The target is the twitching motility protein PilT from a Tissierellia bacterium.

Target sequence: MVKIIAGGKGSGKTKRMIRMANEVAVDPHGSLFFIDGGNRNIFELNRNIRFINTDEFKINTPDLLYGFLCGILAGDYDTEKVYIDGIDYVGNLDSQALEEFIQKLEKLSKDNSVEFFLCFTTDEEQLTPANKERLI

Starting minibinder sequence: GEDELEELFRREVEEILKDAPPEDKEIAEGFKKVALFYLRKKKKRLREKGASEEEIRREIRASIDELLGILRRMLEELREERKKQ

Predicted starting complex, target first:
Amino acid sequence: MVKIIAGGKGSGKTKRMIRMANEVAVDPHGSLFFIDGGNRNIFELNRNIRFINTDEFKINTPDLLYGFLCGILAGDYDTEKVYIDGIDYVGNLDSQALEEFIQKLEKLSKDNSVEFFLCFTTDEEQLTPANKERLI
Amino acid sequence: GEDELEELFRREVEEILKDAPPEDKEIAEGFKKVALFYLRKKKKRLREKGASEEEIRREIRASIDELLGILRRMLEELREERKKQ
């Protein structure tokens, strides 16, 4: 399953996702990954969460990010949840491009039994109906 | 620094992608970045545990073969999805 945390700038999206990840990290059933475009949040995360900064890998397109996520799962068969803090670093995706990317994540989620959480800034009314159903 | 086995991995990825479309090449590039990171970490850990260079080469080569297999299957599935569209 792919779940979305959306809202305006400063709405507390990242803080909410960090809190959710830390709650799972108390008694995880598998590996937990937190993927971010910078190192600002690393000290707020439970040490059981594996932090990855995409800037260190120069991940700047949706296809690079998709392949990157596939590689993370190839290296860890016990991955339970992946938390993705923003996607602005892969460019400005219109509604259709975002839906296409999320559909690829849904397949990856199903094939590997992994839950994805995406947090990004948007007006919720501009989400596709499918992505509105993924809101939490 | 890069070594002989990392160059082997890069060459094998290039061979898999020889006639692939640009999107497959970019997806594989993202996969390769993480895969190389994991291979380097595994090599470092094996050295810290005192493994011989022969054992390290054997273990890293096995990991490379597994990662290449995963990449091939991933790209084949993407090709099959495109044929259905």

All structures and binding effects described here are computed, not measured.

The first step, F31S in the binder's second helix, weakens predicted binding. Phe31 lies against Gly67, Cys70, Gly71 and Ala74 of a target helix, where small side chains leave room for a ring. Serine keeps the backbone hydrogen bond with Gly67 and adds another bond to that backbone, but gives up the nonpolar contacts, which probably contributes to the decline. The binder also loses contact with target Tyr77, while its Lys33 gains target Ile59.

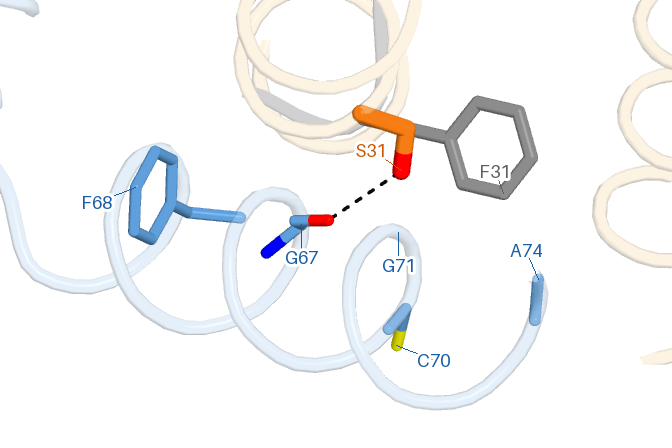
F31S beside target Gly67, Cys70, Gly71 and Ala74, with the old side chain in gray, the new one in orange and target residues in blue. Only one of the repeated predictions is pictured each time, with dashes for its possible hydrogen bonds; the text goes by what most predictions agree on, which may be fewer bonds.

E26Y, also in the second helix, gives a far poorer predicted binder. Glu26 hydrogen-bonds to Thr61 in a target loop and rests against Asp63 and Leu64. Tyrosine retains the latter contacts but loses Thr61. That hydrogen bond seems to be worth more than relief from the like charge of Asp63.

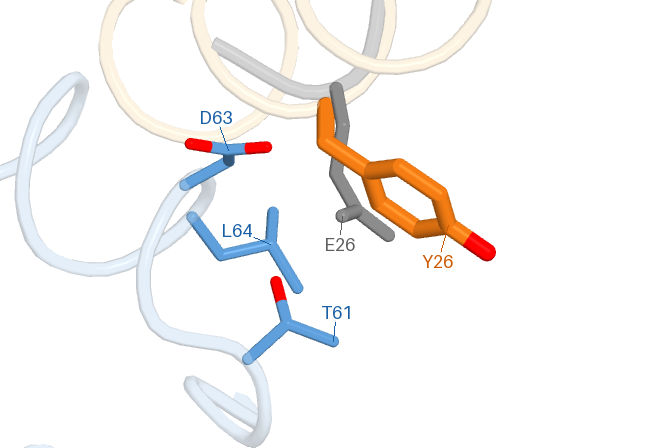
E26Y with target Thr61, Asp63 and Leu64.

With K33M, predicted binding is essentially unchanged. Lys33, on the second helix, touches target Phe57 and hydrogen-bonds to its backbone. Methionine preserves the contact without the bond, and binder Leu78 picks up target Tyr66. The bond may be dispensable or its loss offset. The parent sequence keeps lysine.

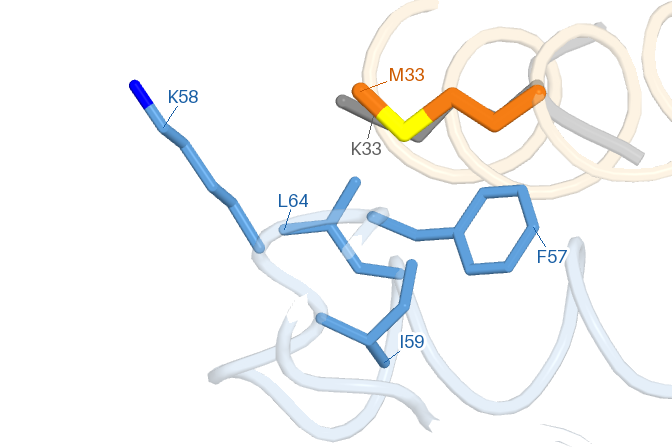
K33M near target Phe57, Lys58, Ile59 and Leu64.

One helical turn along, F37I is computed to be neutral and is not retained. Isoleucine meets target Phe57 as phenylalanine does, suggesting that an aliphatic side chain can serve as well as an aromatic one. Elsewhere, binder Lys33 gains target Ile59, and binder Glu26 draws away from target Asp63.

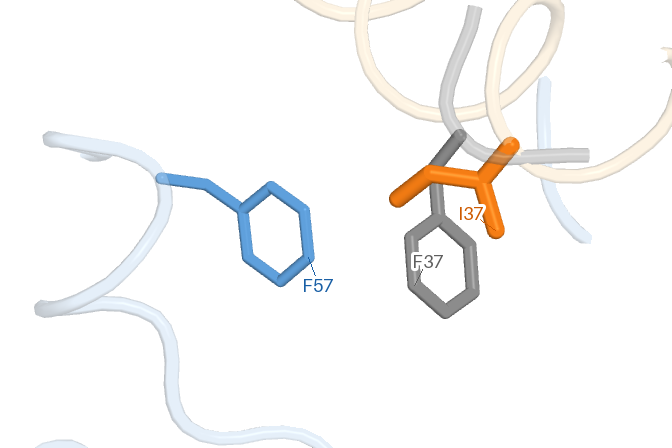
F37I beside target Phe57.

The I27G variant is predicted to bind much worse. Ile27, in the second helix, sits against target Asp63 and Tyr66, whereas glycine only grazes Asp63 and Gly67. Binder Met74 and Leu78 now reach Tyr66, apparently without making up for the missing side chain. Glycine's flexibility may also destabilize the helix.

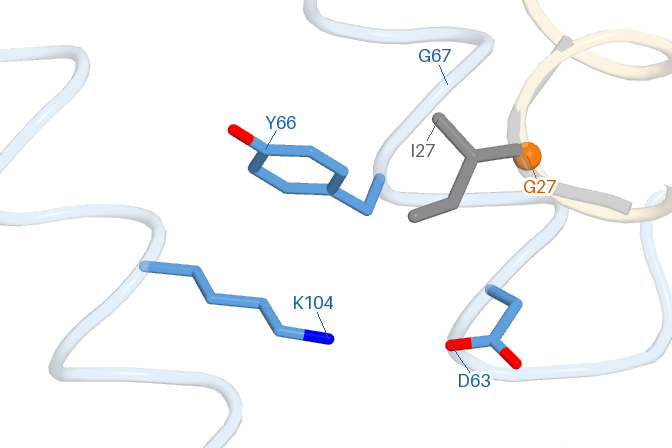
I27G with target Asp63, Tyr66, Gly67 and Lys104.

Returning to binder position 26, E26W is far inferior to the parent sequence by the score. Tryptophan touches target Thr61 and Leu64 but no longer meets Asp63 or hydrogen-bonds to Thr61. As with tyrosine, a large ring appears to be a poor substitute for the glutamate's polar interaction.

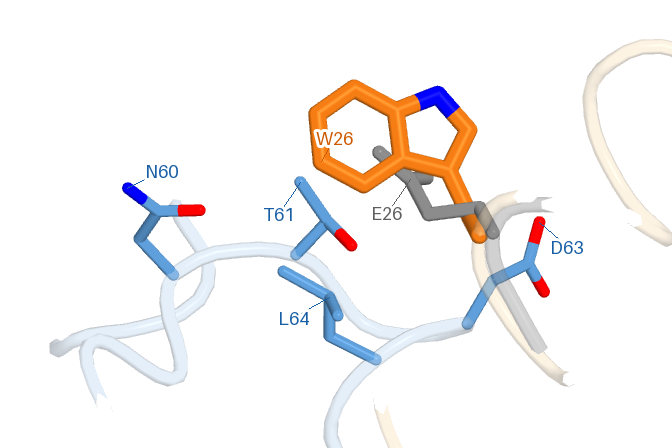
E26W among target Asn60, Thr61, Asp63 and Leu64.

In the binder's third helix, I70V strengthens predicted binding. Ile70 contacts target Ala74 and the loop residue Tyr77, while valine, shorter by one carbon, contacts only Ala74. The smaller residue may fit more easily, but the contacts do not explain the gain. The change is carried into the parent sequence.

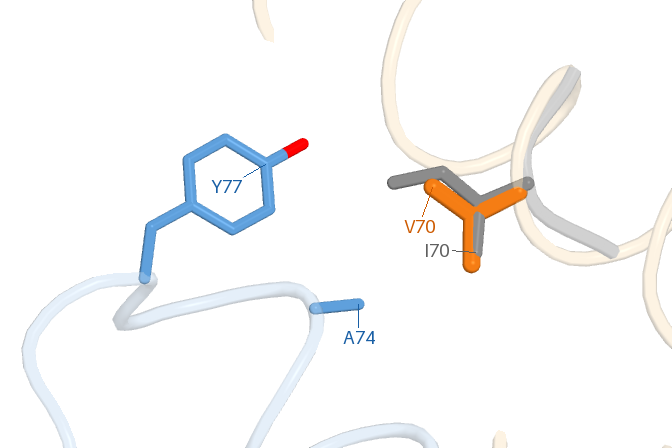
I70V beside target Ala74 and Tyr77.

Applied to this new parent sequence, E26L is computed to be unfavorable, though less so than the aromatic replacements. Leucine stays against target Asp63 and Leu64 but cannot hydrogen-bond to Thr61. Every replacement so far removes both this bond and the like-charge pairing, which suggests that the bond matters more and that extra bulk adds to the penalty.

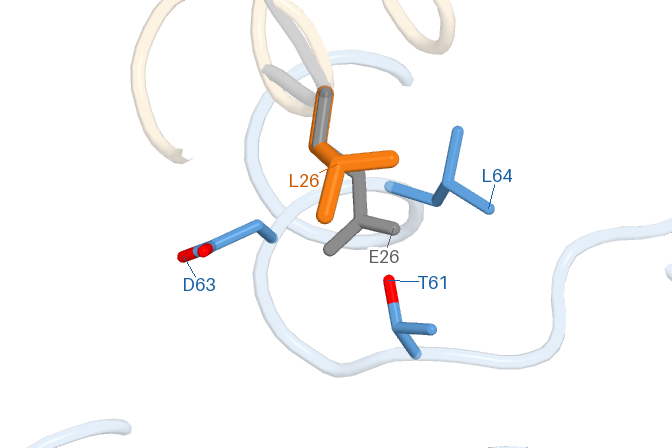
E26L with target Thr61, Asp63 and Leu64.

Predicted binding is far weaker with G30F. Gly30, in the second helix, lies just within reach of target Leu64, Gly67 and Phe68. The phenylalanine variant cannot be placed reliably on the target, so its contacts are unknown. The helices probably approach too closely here to admit a ring.

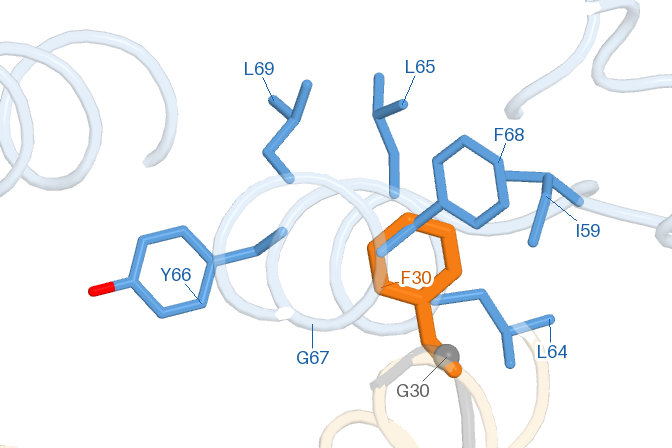
G30F laid onto the parent sequence's pose, near target Ile59, Leu64, Gly67 and Phe68.

L67V, in the third helix, yields a poorer predicted binder. Leu67 reaches target Ala74, but the shorter valine makes no consistent contact with the target. The cost may come from losing this nonpolar contact, or from valine's lower preference for helices.

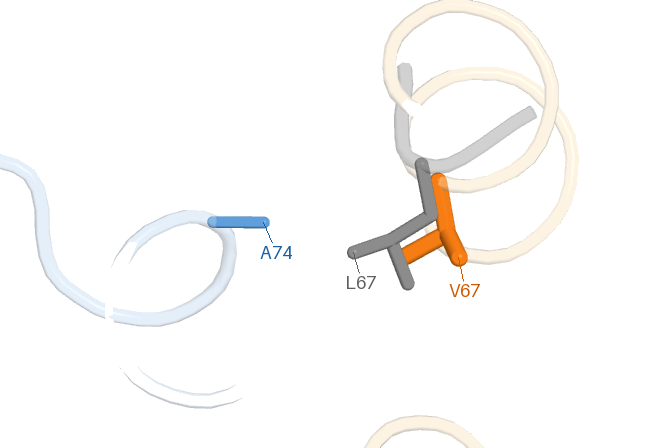
L67V opposite target Ala74.

The next step, G30A, is computed to be strongly unfavorable. Alanine presses against target Leu64, Gly67 and Phe68, which glycine only skims. Binder Val34 and Met74 gain contacts with target Phe57 and Tyr66, respectively, but binder Glu26, Ile27 and Glu29 lose theirs with target Asp63, Tyr66 and Leu64. Even a methyl group seems to disturb the seating of the helix, consistent with the phenylalanine result.

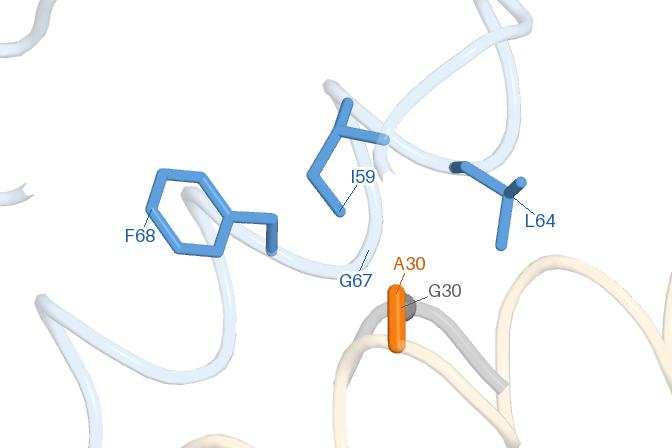
G30A facing target Ile59, Leu64, Gly67 and Phe68.

F31I makes predicted binding much weaker. Isoleucine keeps the backbone hydrogen bond with target Gly67 and touches Gly67 and Cys70, but does not extend to Gly71 or Ala74. Since serine also misses these residues, the ring's coverage appears important. The larger penalty for isoleucine might reflect awkward branching near the backbone, or the absence of serine's additional hydrogen bond.

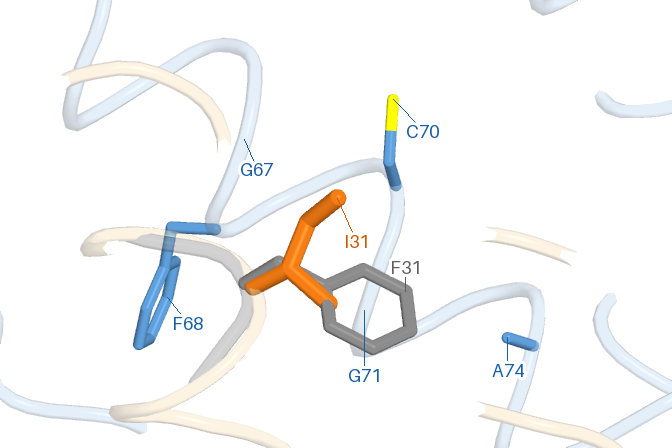
F31I against target Gly67, Phe68, Cys70, Gly71 and Ala74.

A35R, in the second helix, is superior to the parent sequence by the score. Ala35 has no lasting contact with the target, whereas arginine reaches Gly71, lies against it and hydrogen-bonds to its backbone. Glycine leaves the backbone accessible to a long donor side chain, a plausible source of the gain. Binder Tyr38 loses target Gly75, and binder Glu66 sits less closely against target Tyr77 while keeping its hydrogen bond. Arg35 joins Val70 in the parent sequence.

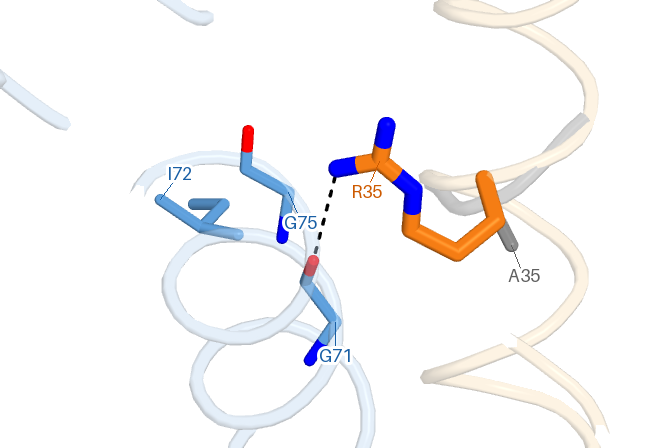
A35R with target Gly71, Ile72 and Gly75.

I27V is predicted to bind about as well as this updated parent sequence and is not adopted. Valine maintains isoleucine's contacts with target Asp63 and Tyr66. Together with the glycine result, this suggests that the site needs a nonpolar side chain but tolerates a slightly shorter one.

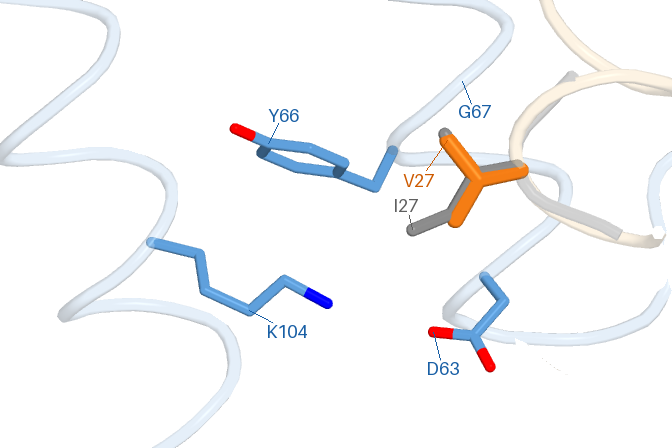
I27V near target Asp63, Tyr66, Gly67 and Lys104.

Y38F leaves predicted binding much as it is. Tyr38, on the second helix, now only brushes the target strand residues Phe33 and Ile52. Phenylalanine, lacking the hydroxyl, settles against target Ile72, while binder Glu66 loses its hydrogen bond to target Tyr77. These differences may be minor or may cancel, and tyrosine is kept.

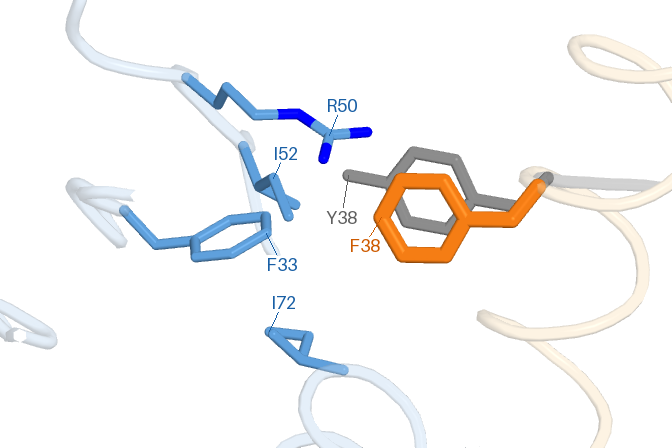
Y38F among target Phe33, Arg50, Ile52 and Ile72.

By the score, L67F is level with the parent sequence, which retains leucine. At this stage Leu67 makes only marginal contact with target Ala74, and phenylalanine covers both Ala74 and Gly75. The site thus appears to accept extra bulk without rewarding it, although shortening to valine is unfavorable.

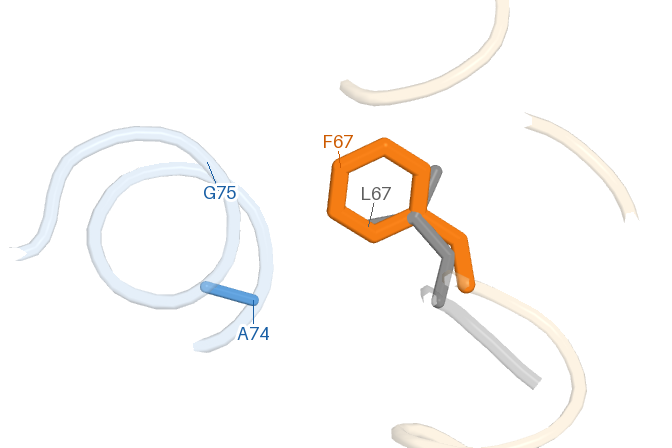
L67F beside target Ala74 and Gly75.

The F37N variant is a far poorer predicted binder. Phe37 rests against target Phe57, but the asparagine variant has no dependable modelled position on the target, so no new contacts can be assigned. Given that isoleucine is tolerated, the likely problem is a small polar side chain where a hydrophobic partner for Phe57 is needed.

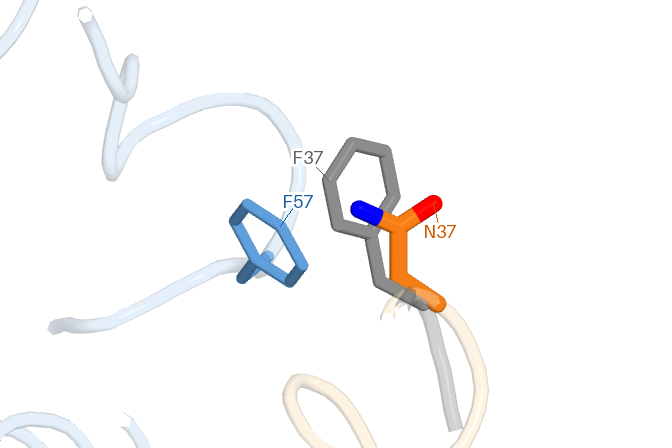
F37N laid onto the parent sequence's pose, beside target Phe57.

The best design overall carries I70V and A35R. It is predicted to bind better than the starting design, and its interface is modelled with confidence.

Final sequence: GEDELEELFRREVEEILKDAPPEDKEIAEGFKKVRLFYLRKKKKRLREKGASEEEIRREIRASIDELLGVLRRMLEELREERKKQ

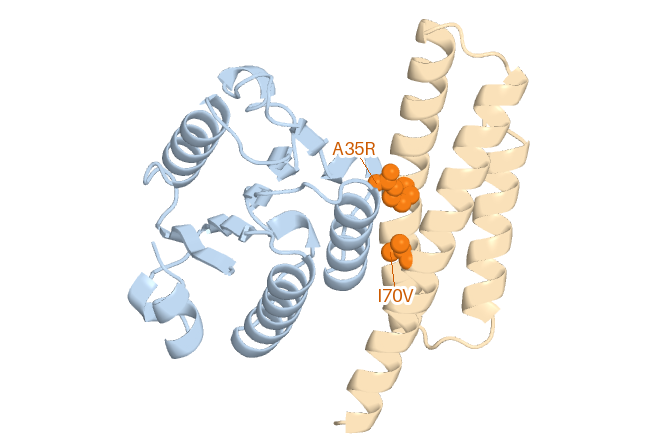
The final complex, with the target in pale blue, the binder in pale orange and the side chains that differ from the start as orange spheres.

The predictions favor a binder whose second helix lies close along the target helix running from Asp63 to Gly75. Binder position 30 does best as glycine, leaving room for Leu64, Gly67 and Phe68, and position 31 as phenylalanine, spanning Cys70, Gly71 and Ala74. Glutamate at 26 supplies a hydrogen bond to target Thr61 despite the nearby Asp63, and arginine at 35 supplies one to the target's Gly71 backbone. Hydrophobic residues are favored on either side: isoleucine or valine at 27 against target Tyr66, and phenylalanine or isoleucine at 37 against target Phe57. On the third helix, facing target Ala74, valine is preferred to isoleucine at 70, and leucine or phenylalanine suits 67. Positions 33 and 38 tolerate the similarly sized replacements tried.

The computed results argue against adding a side chain at binder position 30, replacing Glu26 with a nonpolar or aromatic residue, or exchanging the Phe31 ring for serine or isoleucine. They also disfavor glycine at 27, asparagine at 37 and valine at 67. Additional contact alone does not ensure stronger predicted binding to this target.